A phenylalanine lies in the middle of this site on the large ribosomal RNA subunit accumulation protein YceD, from Gammaproteobacteria. It belongs to a strand, with a leucine-rich loop and a short polar helix nearby. Our starting point is a 72-residue minibinder. All structures and binding outcomes here come from computation, not measurement.

Target sequence: MYNRALMSLALPSRLDPWRAVDNRSVFVGRLPLSDLSRLRGSLLDAAGDVRFRLAFSRDEARRAVLCCEVAATLRLCCQRCLGALDHEVNSSTLLALVSGIDEERRLPECYDPLPVGDEPIRPGDLIEDELLLGLPQIPMHERVVCARQIPDVNLARARSGGANPFAVLAELERGR

Starting binder sequence: MPRYEVRRVKEMSREELEEFIEEIIERFGGNEEWLRRNLREIRREGIDGEVILKDGKLIIRVEGEIVFSQEA

Predicted complex (target, then binder):
Amino acid sequence: MYNRALMSLALPSRLDPWRAVDNRSVFVGRLPLSDLSRLRGSLLDAAGDVRFRLAFSRDEARRAVLCCEVAATLRLCCQRCLGALDHEVNSSTLLALVSGIDEERRLPECYDPLPVGDEPIRPGDLIEDELLLGLPQIPMHERVVCARQIPDVNLARARSGGANPFAVLAELERGR
Amino acid sequence: MPRYEVRRVKEMSREELEEFIEEIIERFGGNEEWLRRNLREIRREGIDGEVILKDGKLIIRVEGEIVFSQEA
Repeated sequence: MYNRALMSLALPSRLDPWRAVDNRSVFVGRLPLSDLSRLRGSLLDAAGDVRFRLAFSRDEARRAVLCCEVAATLRLCCQRCLGALDHEVNSSTLLALVSGIDEERRLPECYDPLPVGDEPIRPGDLIEDELLLGLPQIPMHERVVCARQIPDVNLARARSGGANPFAVLAELERGR
Repeated sequence: MPRYEVRRVKEMSREELEEFIEEIIERFGGNEEWLRRNLREIRREGIDGEVILKDGKLIIRVEGEIVFSQEA
């Protein structure tokens, strides 16, 4: 059963990442996309949730790590047809807690750095960061999908005020 | 010390919950403010929440779904 209290329970607003690593803490839940203020401006609307799993642990070399998994369907505006586009984000990122640039530069390639200091982290920001990184630079449907949305009256060229028949042959930008 | 324990939060009195919260914080540590706030809210709102203590692990389920775990 979906409810607002359940979604709040899943994620602290702040947490001590070193303590979470020591305790092997795992947080699982959902956040409303409407709560993600930095992401909201990129969305056609903010309906729906991001699902997440944040798992703190140590690797075999005792390195402090956070596995950050996020999944969401983001509703974007296609830049070719201006219609709605559902963009899927499914990411799994290994973050290594680092306290300086030297430590960051020594990370194995499988880790992205998570710089941490004496202050608590905000796990909601990490989830939002993953979604922002998952946005295409130029949201567009596959060309075939856009064509199916346009009535076949010689490719809508006969429409008064309709589509520009010389619309750019720009290459499609695909998600990563 | 039981190896396995399941407590249903909404079946506890306020006083029982507070004693239980202090017990789990003492045994497991970490996330103290988050645990207090969320277990109190689960009880107050009548949400179906279970706290599972198993093999040195603390697990919280809400409406059948695991939402949190940690080790001692």

The binder's fourth strand makes backbone hydrogen bonds to target Asn23, Val26 and Val28. That central phenylalanine, target Phe27, meets binder Phe68 from this strand and Trp34 from the second helix. Each design below makes replacements in the best binder so far, called the parent, and is compared with it.

## Design 1: F68Q

Does F68Q reduce binding to the target?

Result: Yes, predicted binding falls sharply. In the parent, binder Phe68 rests against target Phe27. With glutamine there, the binder can no longer be placed reliably, which suggests that a flexible polar amide is a poor substitute for the ring.

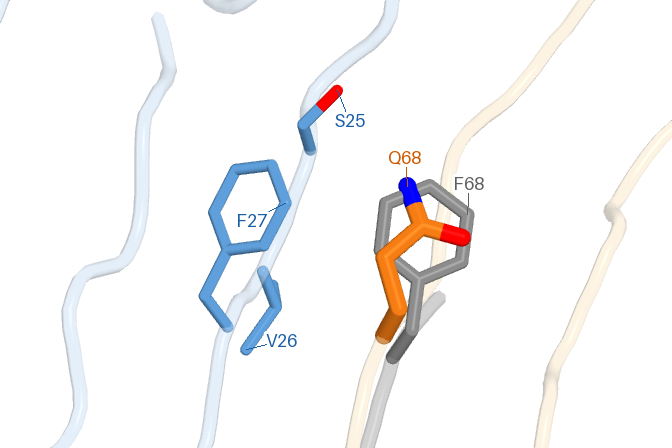
F68Q, with the old side chain in gray, the new one in orange, and target Ser25, Val26 and Phe27 in blue. The close-ups each come from a single predicted structure, whose polar contacts are dashed; some don't hold up in repeat predictions, and the text doesn't count them.

## Design 2: E63V

What would you expect from E63V?

Result: Expect weaker binding. Binder Glu63, in a loop, brushes target Met1 and Asn3, whereas valine finds no steady contact. A polar side chain may suit this spot better, though such light contacts explain little.

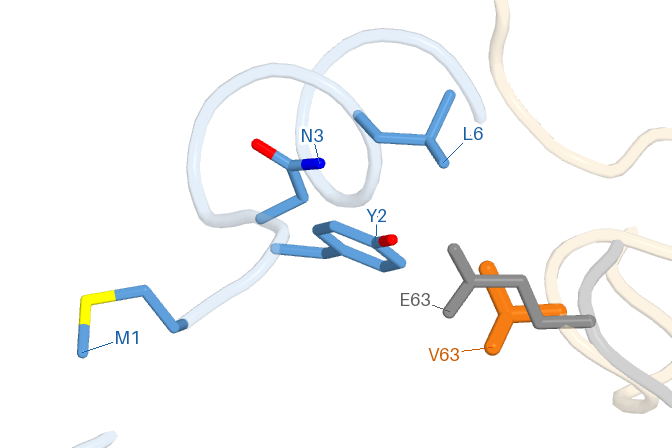
E63V beside target Met1, Tyr2, Asn3 and Leu6.

## Design 3: F68G

Would F68G hurt how this binder sticks to the target?

Result: Yes, it's predicted to hurt badly. Glycine removes the side chain that meets target Phe27, and no convincing complex emerges. Its flexibility may also loosen the binder's fourth strand.

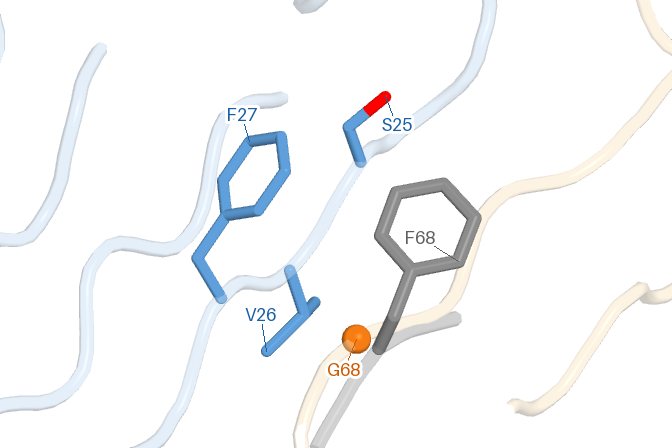
F68G opposite target Ser25, Val26 and Phe27.

## Design 4: F68Y

F68Y: keep or toss, binding-wise?

Result: Either. Predicted binding is about the same, so the parent stays. Tyrosine preserves the contact with target Phe27 and both touches and hydrogen-bonds to target Ser25, which binder Gln70 no longer leans on. Set beside glutamine and glycine, this points to the aromatic ring as the feature that matters.

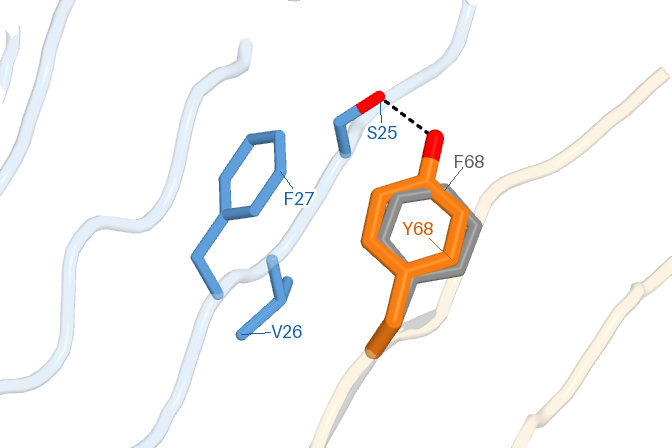
F68Y with target Ser25, Val26 and Phe27.

## Design 5: I66V, S69E, E71V

Do I66V, S69E and E71V together reduce binding?

Result: No, predicted binding increases, and this design becomes the parent. All three lie in the binder's fourth strand. Val66 grazes target Val28, as isoleucine does. Glu69 keeps the backbone hydrogen bond to target Val26 and now also presses against it. Val71 gives up a salt bridge to target Arg24 but still lies against that residue, and adds packing to its backbone bond with target Asn23.

Valine favors strand geometry, which may help here, but no single replacement can take the credit.

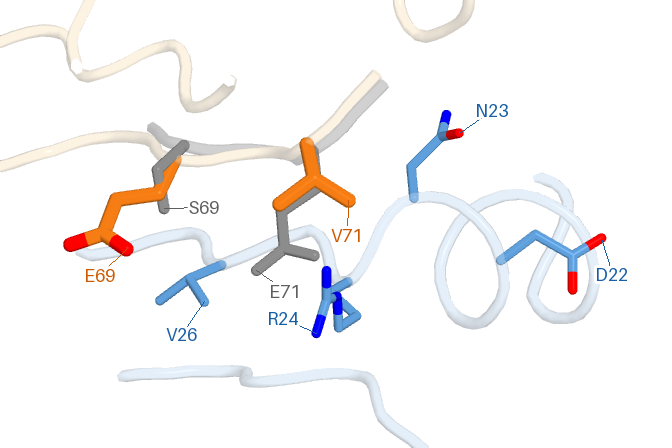
E71V and S69E alongside target Asp22, Asn23, Arg24 and Val26.

## Design 6: N31E

What would you expect if N31E were applied to the parent?

Result: Expect roughly unchanged binding; the parent stays. Binder Asn31, in a loop, hydrogen-bonds to target Ser25. Glutamate trades that for glancing contacts with target Pro12, Arg14, Leu15, Asp16 and Phe27, so the bond appears replaceable.

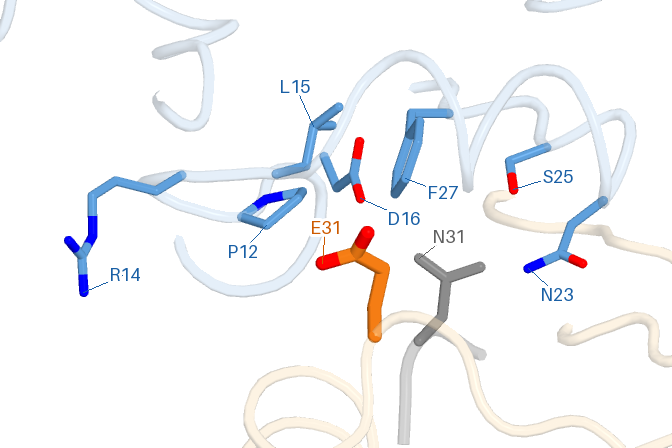
N31E among target Pro12, Arg14, Leu15, Asp16, Ser25 and Phe27.

## Design 7: E41A, E69R, V71L

Would E41A, E69R and V71L hurt the binder's hold?

Result: Yes, a large loss is predicted. In the parent, binder Glu41 skims target Ala5 and Leu9, while binder Glu69 and Val71 pair with target Val26 and Asn23. The variant has no dependable bound position. Reversing a charge or lengthening a side chain could upset the pairing strand, but the effects cannot be separated.

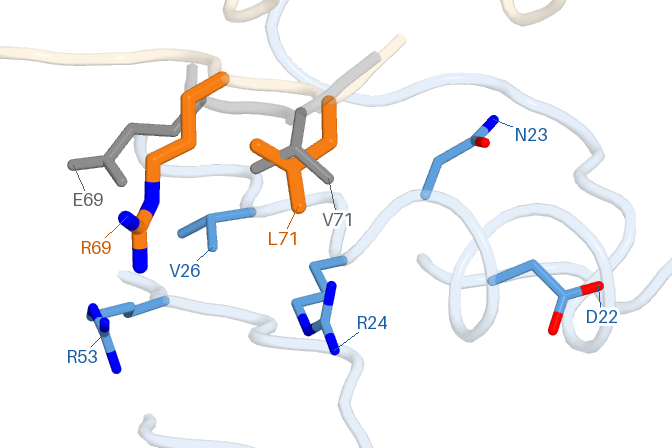
E69R and V71L near target Asn23, Arg24, Val26 and Arg53.

## Design 8: V71G

V71G: keep or toss?

Result: Toss; predicted binding is far worse. Glycine retains the backbone bond to target Asn23 but loses the packing against Asn23 and Arg24. Farther away, binder Trp34 loses a hydrogen bond to the backbone of target Ala10. Backbone pairing alone seems insufficient at this end of the strand.

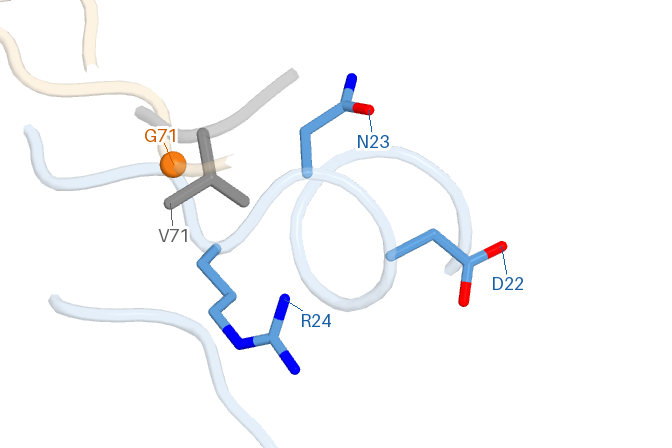
V71G next to target Asp22, Asn23 and Arg24.

## Design 9: N31G, I42L, V71A

Do N31G, I42L and V71A reduce binding?

Result: Yes, they greatly reduce predicted binding. Binder Gly31 loses the hydrogen bond to target Ser25, and Leu42, in the binder's second helix, has a looser contact with target Leu6. Binder Ala71 only grazes target Asn23 and Arg24, without the backbone bond.

The binder shifts and gains contacts, including a salt bridge from its Glu65 to target Arg30, but these apparently do not cover the losses.

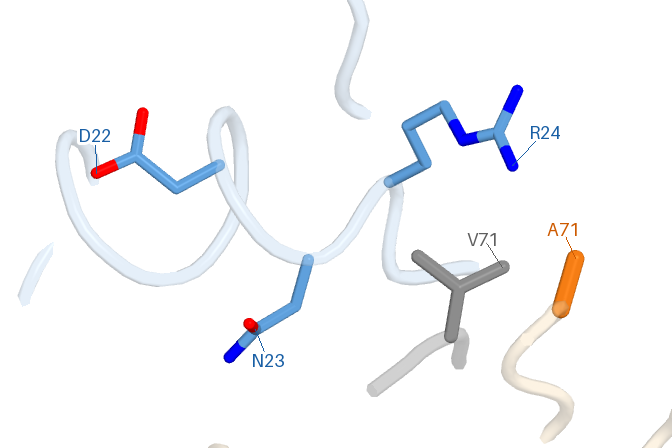
V71A beside target Asp22, Asn23 and Arg24.

## Design 10: G30D, N38A, Q70K

What would you expect from G30D, N38A and Q70K together?

Result: Expect much weaker binding. The parent's Gly30 sits close to target Arg19 and Asn23, its Asn38 touches target Leu9 and hydrogen-bonds to that residue's backbone, and its Gln70 lies against target Asn23. With loop, helix and strand all altered, the binder's placement becomes uncertain, and no one cause stands out.

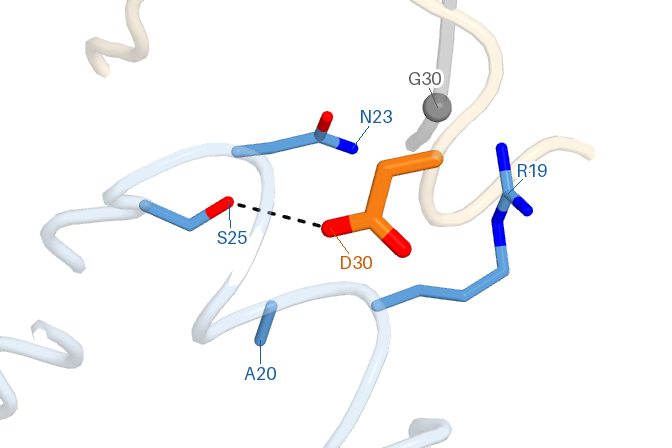
G30D near target Arg19, Ala20, Asn23 and Ser25.

## Design 11: F28H, G29A, E63L

Would F28H, G29A and E63L hurt how the binder sticks?

Result: Yes, they're predicted to hurt. His28, in the binder's first helix, loses a faint contact with target Asn23. Yet the backbone of binder Ala29 gains a hydrogen bond to that asparagine, binder Leu63 settles against target Tyr2, and binder Gln70 engages target Ser25. The contacts don't explain the decline.

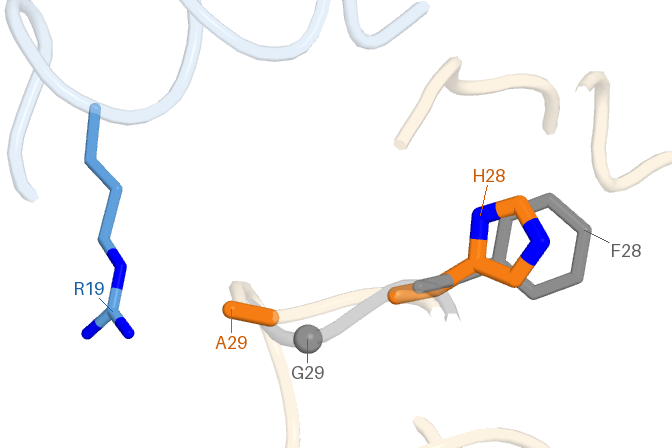
G29A and F28H with target Arg19.

## Design 12: V71N

V71N: keep or toss, as far as binding goes?

Result: Toss; computed binding worsens greatly. Asparagine keeps both the backbone bond to target Asn23 and the packing against Asn23 and Arg24, so lost contacts are not the explanation. Valine's nonpolar surface and stronger preference for strands may make the difference.

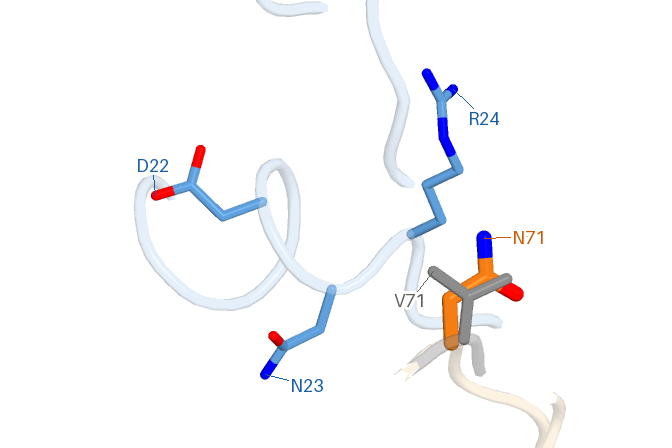
V71N alongside target Asp22, Asn23 and Arg24.

## Design 13: N31R, I47V, V71L

Do N31R, I47V and V71L reduce binding to the target?

Result: Yes, predicted binding drops steeply. The parent's Asn31 bonds to target Ser25, its loop residue Ile47 brushes target Asn3 and Leu6, and its Val71 meets target Asn23 and Arg24. The variant yields no trustworthy bound arrangement. Sharing V71L with design 7 makes leucine a suspect, though it is not tested alone.

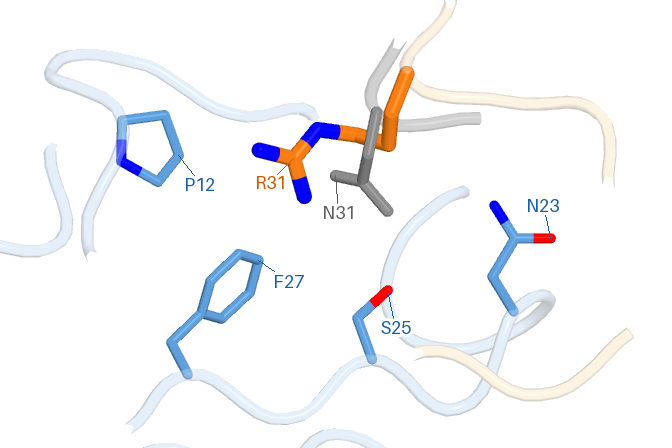
N31R among target Pro12, Asn23, Ser25 and Phe27.

## Design 14: F28L, G30A, W34F

What would you expect if the binder carried F28L, G30A and W34F?

Result: Expect little change in binding; the parent stays. Binder positions 28 and 30 keep their light contacts. Binder Phe34 lacks tryptophan's ring NH and loses the hydrogen bonds to the backbone of target Leu9 and Ala10, but nestles against both, along with target Pro12 and Phe27. Aromatic packing may be enough, although a new hydrogen bond from binder Gln70 to target Ser25 could be compensating.

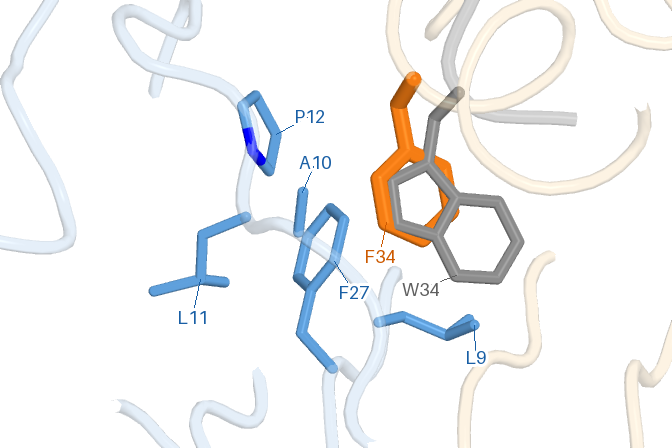
W34F with target Leu9, Ala10, Leu11, Pro12 and Phe27.

## Design 15: E5V, N31E, R37E

Would E5V, N31E and R37E hurt the binder's grip?

Result: No, they're predicted to help, and this design becomes the parent. Position 5, in the binder's first strand, has no lasting target contact before or after. Binder Glu31 exchanges the bond to target Ser25 for packing against target Leu15, and Glu37, in the second helix, loses arginine's contact with target Leu9.

The binder shifts, bringing its Ile42, Ile47 and Gln70 against target Leu9, Ala5 and Ser25, respectively. Since N31E alone makes little difference, the gain probably needs at least one of the other replacements.

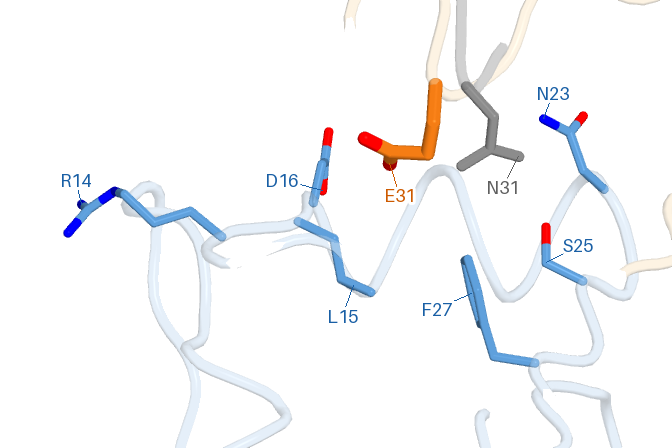
N31E near target Arg14, Leu15, Asp16, Ser25 and Phe27.

## Design 16: N38L

N38L: keep or toss, binding-wise?

Result: Keep; predicted binding improves greatly. Binder Asn38 lies against target Leu9, while leucine only skims target Leu6 and Leu9. Its neighbors rearrange, however. Binder Trp34 trades packing against target Leu9 for a hydrogen bond to its backbone and a contact with target Leu11, and binder Glu41 meets target Leu6. Binder Ile42 and Ile47 let go of target Leu9 and Ala5.

Leucine favors helices more than asparagine does, so it may steady the second helix beside this nonpolar loop. Its own contacts do not account for so large a gain.

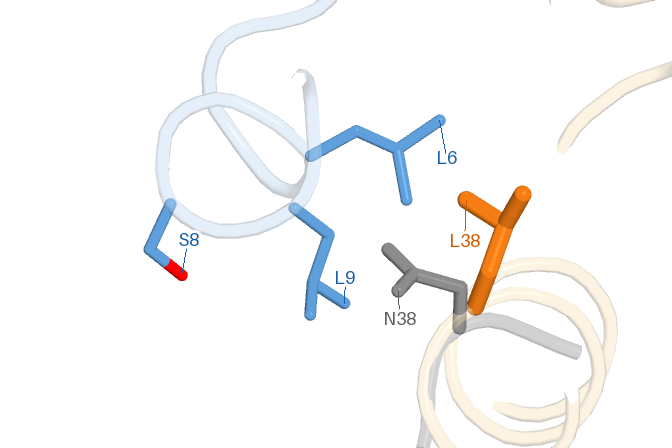
N38L beside target Leu6, Ser8 and Leu9.

## What this target wants

Design 16 is the best overall, with a confidently modelled interface and far better predicted binding than the start. It carries E5V, N31E, R37E, N38L, I66V, S69E and E71V.

Final binder sequence: MPRYVVRRVKEMSREELEEFIEEIIERFGGEEEWLRELLREIRREGIDGEVILKDGKLIIRVEGEVVFEQVA

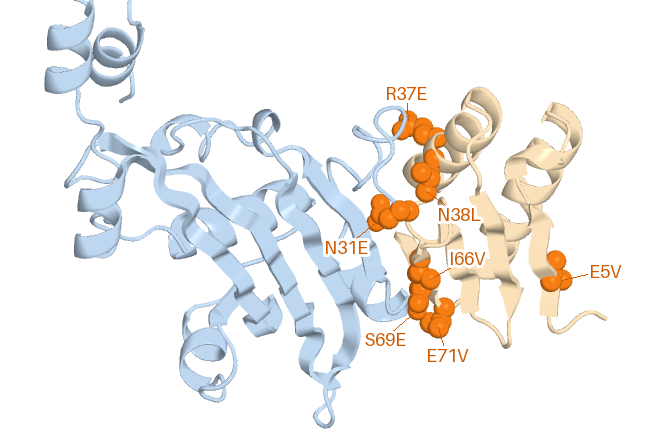
The final complex, with the target in pale blue, the binder in pale orange, and side chains that differ from the start as orange spheres.

The predictions favor a binder strand whose positions 67, 69 and 71 pair with the backbone of target Val28, Val26 and Asn23. Along it, they favor an aromatic ring at 68, phenylalanine or tyrosine, against target Phe27, and valine at 71 against target Asn23 and Arg24.

In the binder's second helix, they favor leucine at 38, near target Leu6 and Leu9, and accept either aromatic tried at 34, against target Pro12 and Phe27. The binder's loops supply polar contacts: in the final model, its Glu31 forms a salt bridge with target Arg19, and its Glu63 hydrogen-bonds to target Asn3.

The predictions argue against glutamine or glycine at binder position 68, glycine or asparagine at 71, and valine at 63. Alanine and leucine at 71 look risky too, though they appear only in combinations. Extra contacts alone do not ensure better predicted binding; side chains seem to do best when they suit both the target surface and the strand or helix that carries them.